# Fitting a helical minibinder to the strands of HSDR_N

The target is the N terminus of a type I restriction enzyme R protein (HSDR_N) from Thermoflavifilum: MFSLQFPEFHFRIMNRGQQRYIFDRIRKRYVALTPEEWVRQHVLHYLIDVAGYPSGLMAVEKRIPGHSQSRRADIVVYDPDLQPWMVVECKAPDVPLQEDTLMQIAGYNFPLQARYLFITNGHTCWLCDGHAHPPALLNQLPPWPGSQAST

The starting design is a 75-residue minibinder: MSNEERKEKVTDELEKALEEDKPKEEVKKLLQEIQKREGFSEETQKEVEEFIDKTDDPLEILNFFFEVYFALMAQ

Here is the predicted structure of the unmutated complex.
Amino acid sequence: MFSLQFPEFHFRIMNRGQQRYIFDRIRKRYVALTPEEWVRQHVLHYLIDVAGYPSGLMAVEKRIPGHSQSRRADIVVYDPDLQPWMVVECKAPDVPLQEDTLMQIAGYNFPLQARYLFITNGHTCWLCDGHAHPPALLNQLPPWPGSQAST
Amino acid sequence: MSNEERKEKVTDELEKALEEDKPKEEVKKLLQEIQKREGFSEETQKEVEEFIDKTDDPLEILNFFFEVYFALMAQ
Repeated sequence: MFSLQFPEFHFRIMNRGQQRYIFDRIRKRYVALTPEEWVRQHVLHYLIDVAGYPSGLMAVEKRIPGHSQSRRADIVVYDPDLQPWMVVECKAPDVPLQEDTLMQIAGYNFPLQARYLFITNGHTCWLCDGHAHPPALLNQLPPWPGSQAST
Repeated sequence: MSNEERKEKVTDELEKALEEDKPKEEVKKLLQEIQKREGFSEETQKEVEEFIDKTDDPLEILNFFFEVYFALMAQ
């Protein structure tokens, strides 16, 4: 387990009546600002602005293939070949990360076959490399596979 | 003006309208003005008009408009 050091991100937050909304730059829409959404938006901004993951190859609340029950992965990051590379699950800050949570993200990933499984509540992060033998927990975000590897 | 600056300006205008709780008629007029300024095709303007007419919630109208606008700016 590890934690991320979130810088001060600039979010677009608006009030409408007694409800707060936050702009999601991947979904390109205002969504209700909940504790879970707050974590998700921090993670999204971190992945893009700090880790350098390409926003154009990210999806939020992606429908999972093969599920007729309209299940959705929280965040999916794609590799340069447009294959799922990392699946991310964001929880509200007061939700502890437990074994059941890992099993949930593993279930979402089975049809996607992403290499990395990442789960966080904003305080604690779990990151698994599912291609390691045995599967390994990592202590930092991996570089995106299409980033400047050679010139 | 860059595409990012144009997106920022449009986003600011729509965000303000939502925060001020503008009635649907004023939101519709604002969206019509933005579409003309940003050069939306007549076909796209008709599609937006049809969505506005069938939708009561200004938030859903503006979220639909964001989806259309950002798709056009990505071309």

The site lies mostly on strands, where the target presents positively charged R12, R16, K28 and R29 alongside the hydrophobic surfaces of M14, Y21, F23 and Y30. The binder meets them with helices 1 and 4 and a loop. All structures and binding outcomes here are computed, and none comes from an experiment. Each round mutates the template, meaning the best design so far, and is judged against it.

## Helix 4 and the target's F23, K28, R29 and Y30

Round 1. Binder N63 lies against target R29 and hydrogen-bonds to the Y30 backbone, while binder F66 rests on F23 and Y30. If N63W/F66Q were adopted, would it be worth keeping?

Prediction: No, modelled binding declines, and the template stays. The variant cannot be placed reliably on the target. Losing either the asparagine's hydrogen bond or the phenylalanine's hydrophobic surface could be responsible.

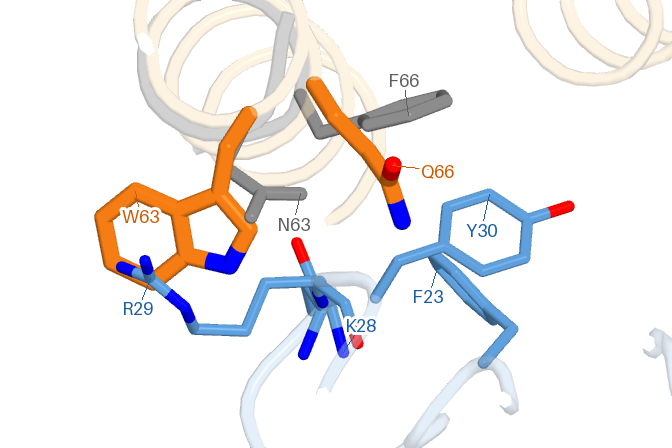
N63W/F66Q is laid onto the earlier design's pose, with old side chains gray, new ones orange and target F23, K28, R29 and Y30 blue. Dashes in these pictures mark polar contacts in a single prediction; a bond that most other predictions lack is treated as absent in the text.

Round 2. Binder F70 leans on target F23 and K28. Will the target be bound less tightly after F70Y?

Prediction: No, about equally tightly, so the template is unchanged. Tyrosine touches the same residues, and its hydroxyl seems to add little in this setting.

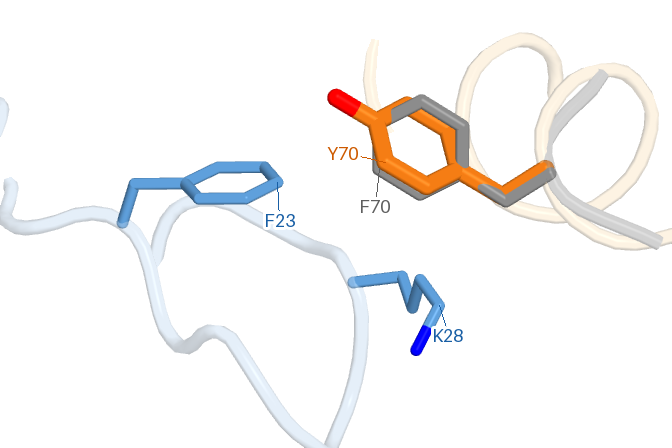
F70Y beside target F23 and K28.

Round 3. E60Q/F66M changes the binder glutamate paired with target R29 and the ring resting on F23 and Y30. Which is expected to bind more tightly, variant or template?

Prediction: Neither; they look equivalent, and the template stays. M66 reaches both target rings, while Q60 has no lasting contact and binder F70 leaves F23. The E60 salt bridge appears dispensable.

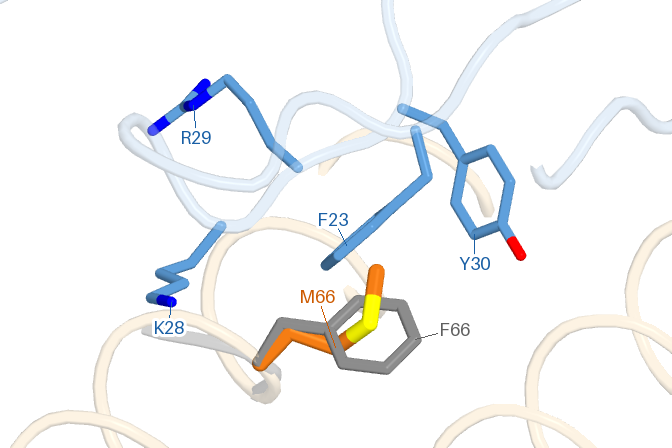
F66M with target F23, K28, R29 and Y30.

Round 4. Binder N63 meets target R29 and the Y30 backbone, and binder F70 meets F23 and K28. Is binding lost with N63L/F70Y?

Prediction: Yes, computed binding declines, and the pair is dropped. No dependable pose emerges. Since F70Y alone is neutral on this template, suspicion falls on leucine, which is near asparagine in size but has no hydrogen-bonding side chain.

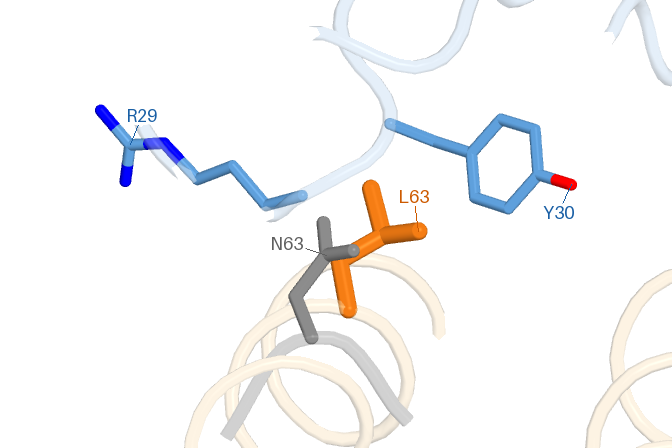
N63L next to target R29 and Y30.

Round 5. Binder F66 covers target F23 and Y30. Would F66M alone be a gain or a loss for binding?

Prediction: Neither one, and it is not adopted. M66 now touches only F23, while binder E8 and E19 gain hydrogen bonds involving backbone at target R12 and N15. An aromatic ring seems unnecessary at position 66.

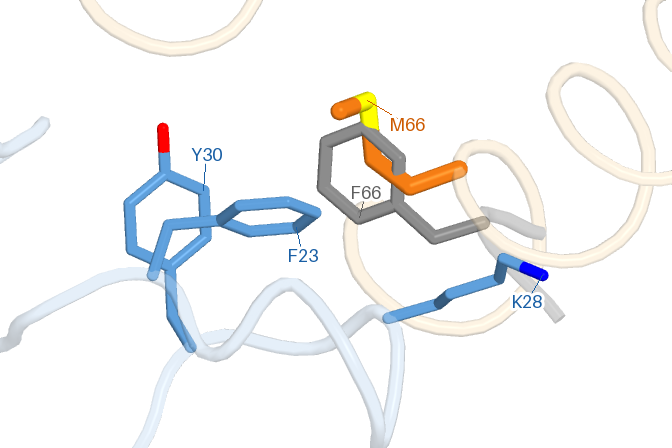
F66M near target F23, K28 and Y30.

Round 6. L31I/F66L alters the same ring and a binder helix 2 leucine with no regular target contact. In the model, does it tighten or loosen the complex?

Prediction: It tightens the complex greatly and becomes the template. L66 rests on target Y30, as binder T11 and L62 now do, and E19 hydrogen-bonds to the target's N15 backbone. The smaller leucine may let both helices settle around Y30, though I31, still off the interface, could contribute.

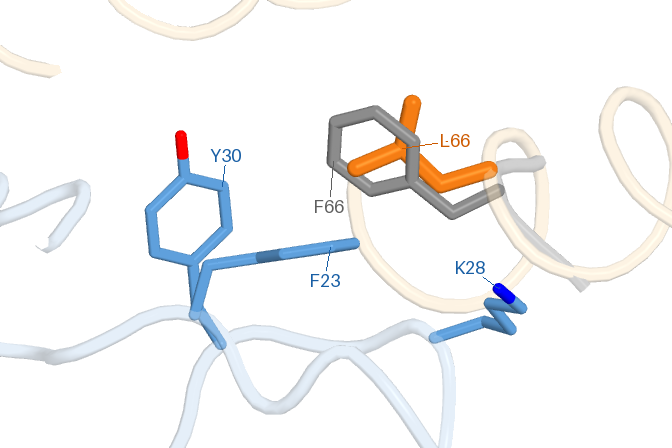
F66L with target F23, K28 and Y30.

## Along both contact helices

Round 7. Binder E8 forms a salt bridge with target R12, and binder L59 sits on Y21. Would E8D/L59W be worth keeping?

Prediction: No, modelled binding falls sharply. The binder's position becomes uncertain. Aspartate may be too short for the bridge, or tryptophan too bulky beside Y21; this pair cannot separate the two.

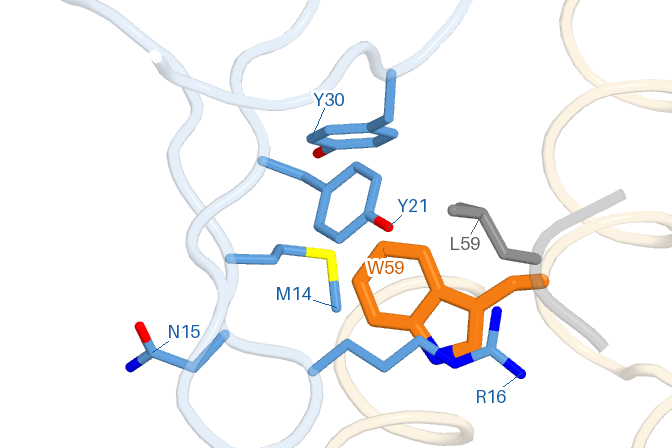
L59W among target M14, N15, R16, Y21 and Y30.

Round 8. Binder E19 touches target M14 and the N15 backbone, while binder E67 pairs with R29. Will the target be bound less tightly after E19S/E67Q?

Prediction: Yes, less tightly, so the template stays. S19 only grazes its partners, and Q67 turns to target K28 and the R27 backbone. Binder L18 gains R16, but T11 loses Y30. Serine's short reach and the removal of negative charge near a positive site are both plausible costs.

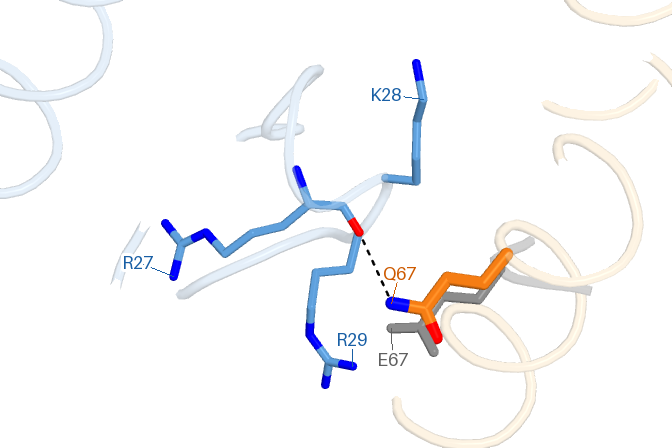
E67Q beside target R27, K28 and R29.

Round 9. Binder V68, on helix 4, makes no sustained target contact. Between the V68T variant and the template, which is expected to bind more tightly?

Prediction: The variant, which becomes the template. T68 also stays off the target, but neighbouring E67 gains contact with target K28. A small helix adjustment is possible, though the contacts give no direct explanation.

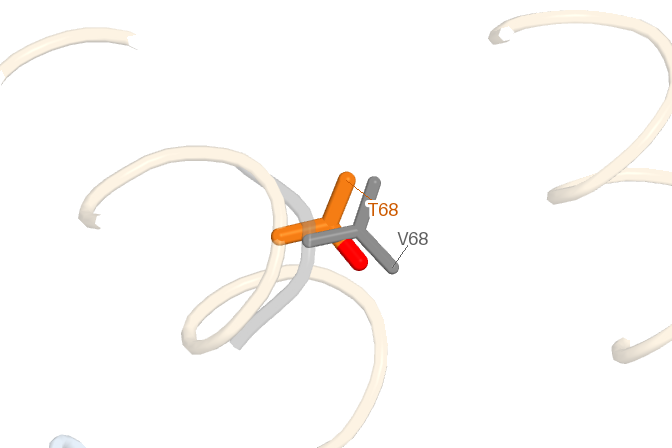
V68T, with no target residue near enough to draw.

Round 10. Binder L59, early in helix 4, contacts target Y21. Is binding lost with L59F?

Prediction: Yes, computed binding declines steeply, and leucine stays. F59 touches target M14, R16, Y21 and Y30, yet binder T11 leaves Y30 and E19 loses its bond to N15. The ring may wedge helix 1 away, so broader contact at one position can mean a poorer fit overall.

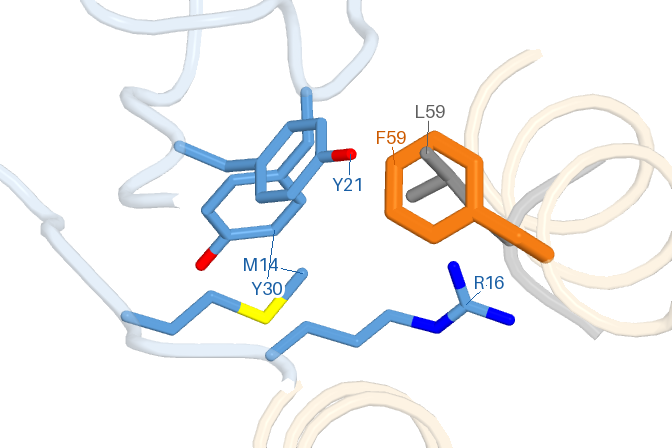
L59F among target M14, R16, Y21 and Y30.

Round 11. Binder N63 still lies against target R29 and bonds to the Y30 backbone. Would N63W alone be a gain or a loss?

Prediction: A large loss, and asparagine stays. The model finds no convincing arrangement. Together with rounds 1 and 4, this suggests that the target's backbone needs a compact polar partner here.

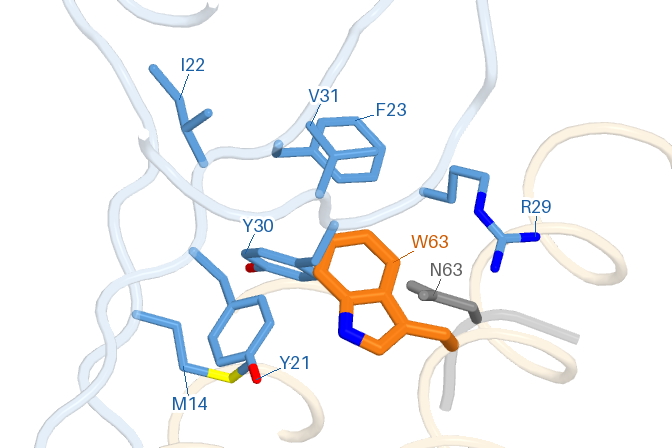
N63W laid onto the earlier design's pose, near target residues including Y21, F23, R29 and Y30.

Round 12. Binder F70 remains against target F23 and K28. On the current template, does F70Y tighten or loosen the modelled complex?

Prediction: It tightens the complex and is carried forward. Y70 has the same partners, so contacts do not explain the gain. The mutation is neutral in round 2, which suggests that its value depends on the changes adopted since.

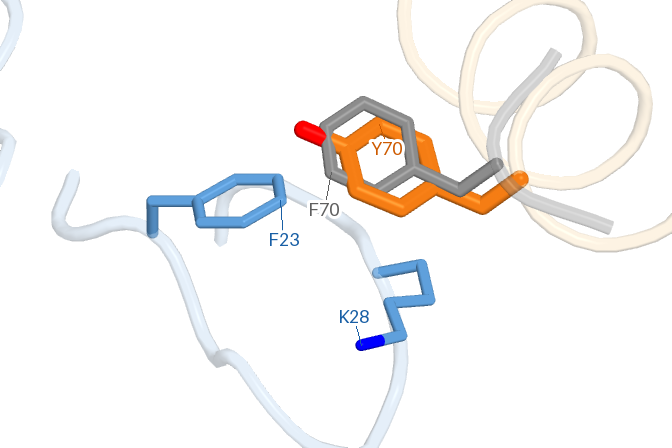
F70Y against target F23 and K28.

Round 13. On binder helix 4, L62 touches target Y30 and L72 has no regular target partner. If L62V/L72I were adopted, would it be worth keeping?

Prediction: Yes, modelled binding improves, and this is the new template. Neither new residue holds a target contact. Binder N63 now also presses on Y30, while E19 loses its N15 bond. Trimming position 62 may let N63 nestle closer, but neither mutation is tested alone.

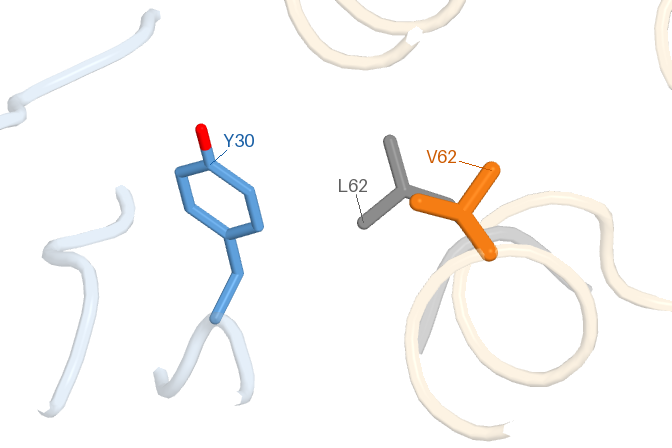
L62V near target Y30.

## The target's arginines and M14

Round 14. Binder E15 pairs with target R12, hydrogen-bonds to Y30 and lies against M14 and Y30; binder E19 also touches M14. Will the target be bound less tightly after E15L/E19V?

Prediction: Yes, far less tightly, and both glutamates stay. No reliable pose is found. Hydrophobic side chains might suit M14, but they cannot supply E15's salt bridge or hydrogen bond, a likely cause of the decline.

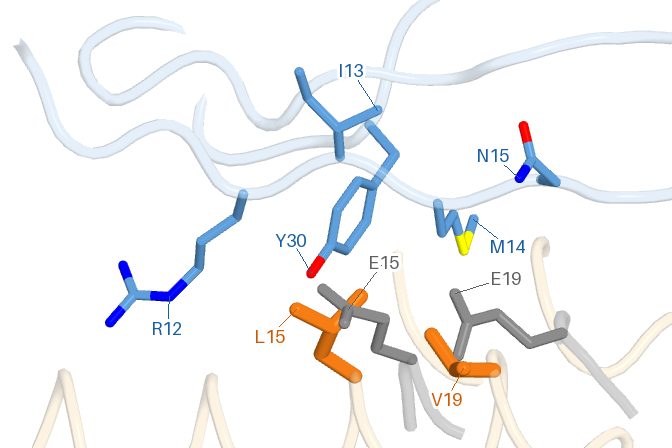
E15L/E19V with target R12, I13, M14, N15 and Y30.

Round 15. Binder E67 rests on target K28 and forms a salt bridge with R29. Which is expected to bind more tightly, the E67Q variant or the template?

Prediction: Neither; they look alike, so E67 stays. Q67 touches K28 and R29 and hydrogen-bonds to the target's R27 backbone, perhaps offsetting the lost bridge. This points toward E19S as the cost in round 8, although the templates differ.

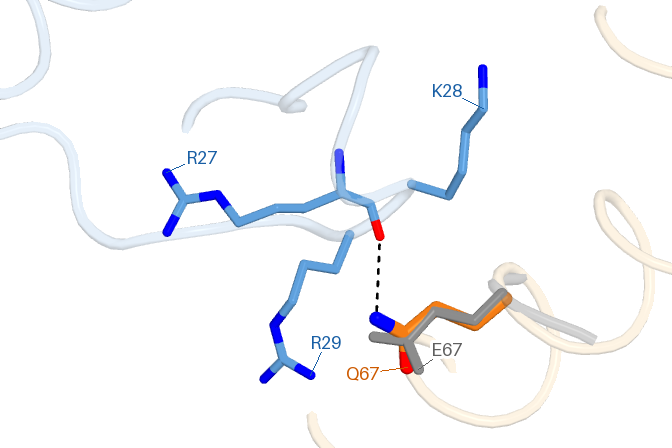
E67Q with target R27, K28 and R29.

Round 16. Binder E8 holds target R12 through a salt bridge and a backbone hydrogen bond, and binder T11 lies against the same arginine. Is binding lost with E8Q/T11Y?

Prediction: Yes, computed binding drops heavily, and the pair is discarded. Q8 retains a hydrogen bond to R12, and Y11 reaches R12 and F23, but binder L18 leaves R16. Lost charge pairing, crowding by tyrosine, or both may be responsible.

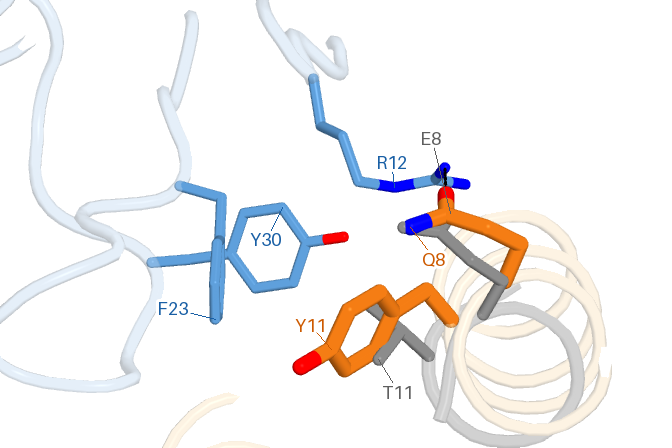
E8Q/T11Y near target R12, F23 and Y30.

Round 17. Binder E8 pairs with target R12, and binder E19 rests on M14. Would E8R/E19P be a gain or a loss for binding?

Prediction: A large loss, leaving the template unchanged. R8 only brushes R12, P19 has no lasting contact, and binder L18 again leaves R16. Arginine probably repels R12, while proline may distort helix 1.

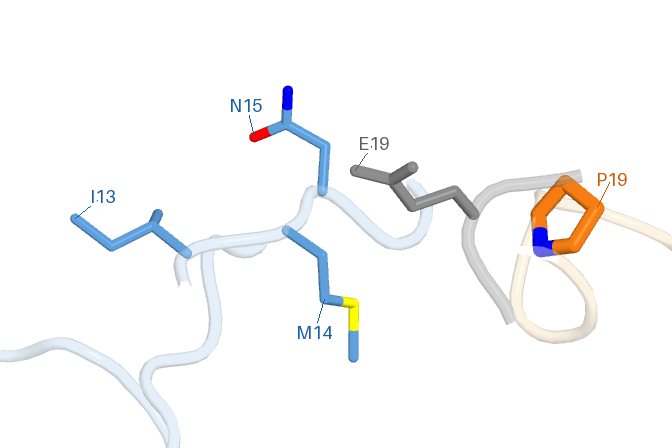
E19P beside target I13, M14 and N15.

Round 18. Binder E15 links target R12, M14 and Y30. In the model, does E15W tighten or loosen the complex?

Prediction: It loosens the complex severely and is not kept. The binder has no well-defined placement. This mutation isolates position 15, where a bulky neutral ring apparently cannot replace a slender side chain ending in a carboxylate.

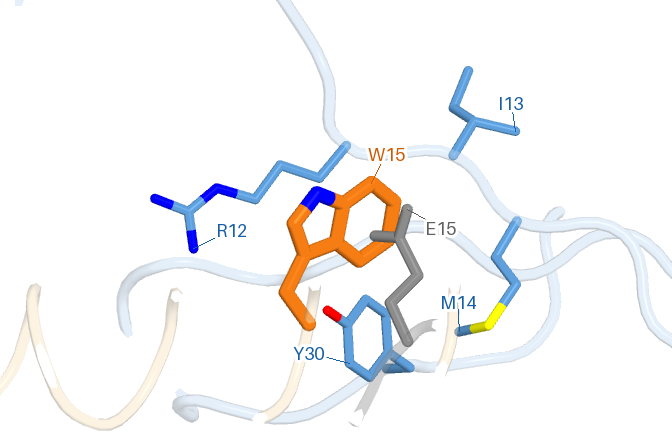
E15W with target R12, I13, M14 and Y30.

Round 19. Binder T11 touches target R12, and binder L59 touches Y21. Would T11W/L59V be worth keeping?

Prediction: No, modelled binding declines greatly. W11 reaches R12 and F23, and V59 retains Y21. Target R16 trades its salt bridge with binder D57 for one with D21, and gains a backbone hydrogen bond with L18 and contact with P58. Binder Y70 loses F23. Tryptophan may displace Y70 and shift the binder, though the shorter valine could share the blame.

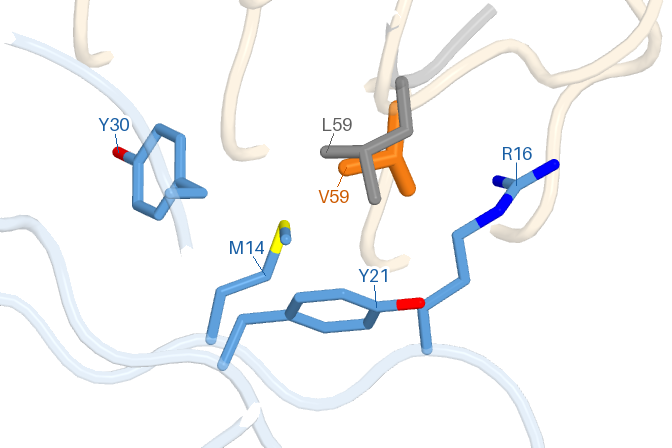
L59V among target M14, R16, Y21 and Y30.

## The whole interface

The best design is the round 13 template, carrying L31I/L62V/F66L/V68T/F70Y/L72I. It is predicted to bind far better than the start, and its interface is modelled with confidence.

Its sequence is: MSNEERKEKVTDELEKALEEDKPKEEVKKLIQEIQKREGFSEETQKEVEEFIDKTDDPLEIVNFFLETYYAIMAQ

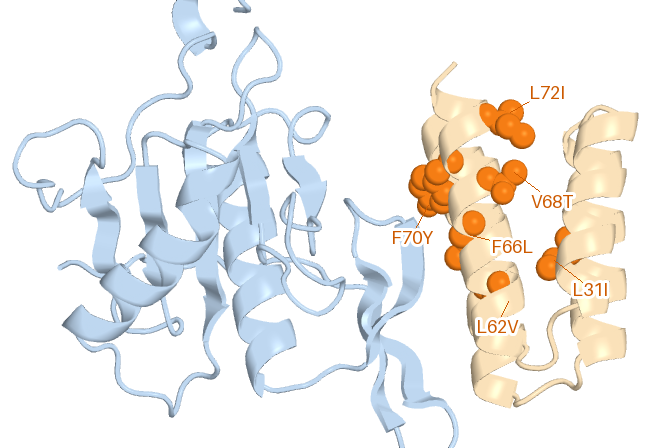
The final complex, with the target pale blue, the binder pale orange and side chains that differ from the start as orange spheres.

On binder helix 1, the predictions favor acidic residues around target R12: E8, the untested D12, and E15, which also hydrogen-bonds to Y30. A small T11 fits among them, while L18 and E19 cover target M14. In the loop, binder D57, also untested, pairs with R16.

On helix 4, they favor leucine at 59 against target Y21, asparagine at 63 for the Y30 backbone, leucine at 66 against Y30, and tyrosine at 70 against F23 and K28. Position 67 accepts glutamate or glutamine. The predicted gains all come from modest substitutions, several outside the contact surface, and some only tested in pairs.

The predictions argue against aromatic residues at binder positions 15, 59 and 63, and probably 11, against losing N63's hydrogen bond, and against removing or reversing the negative charges facing target R12. Reaching more target residues is no assurance of a tighter predicted complex when established contacts are displaced.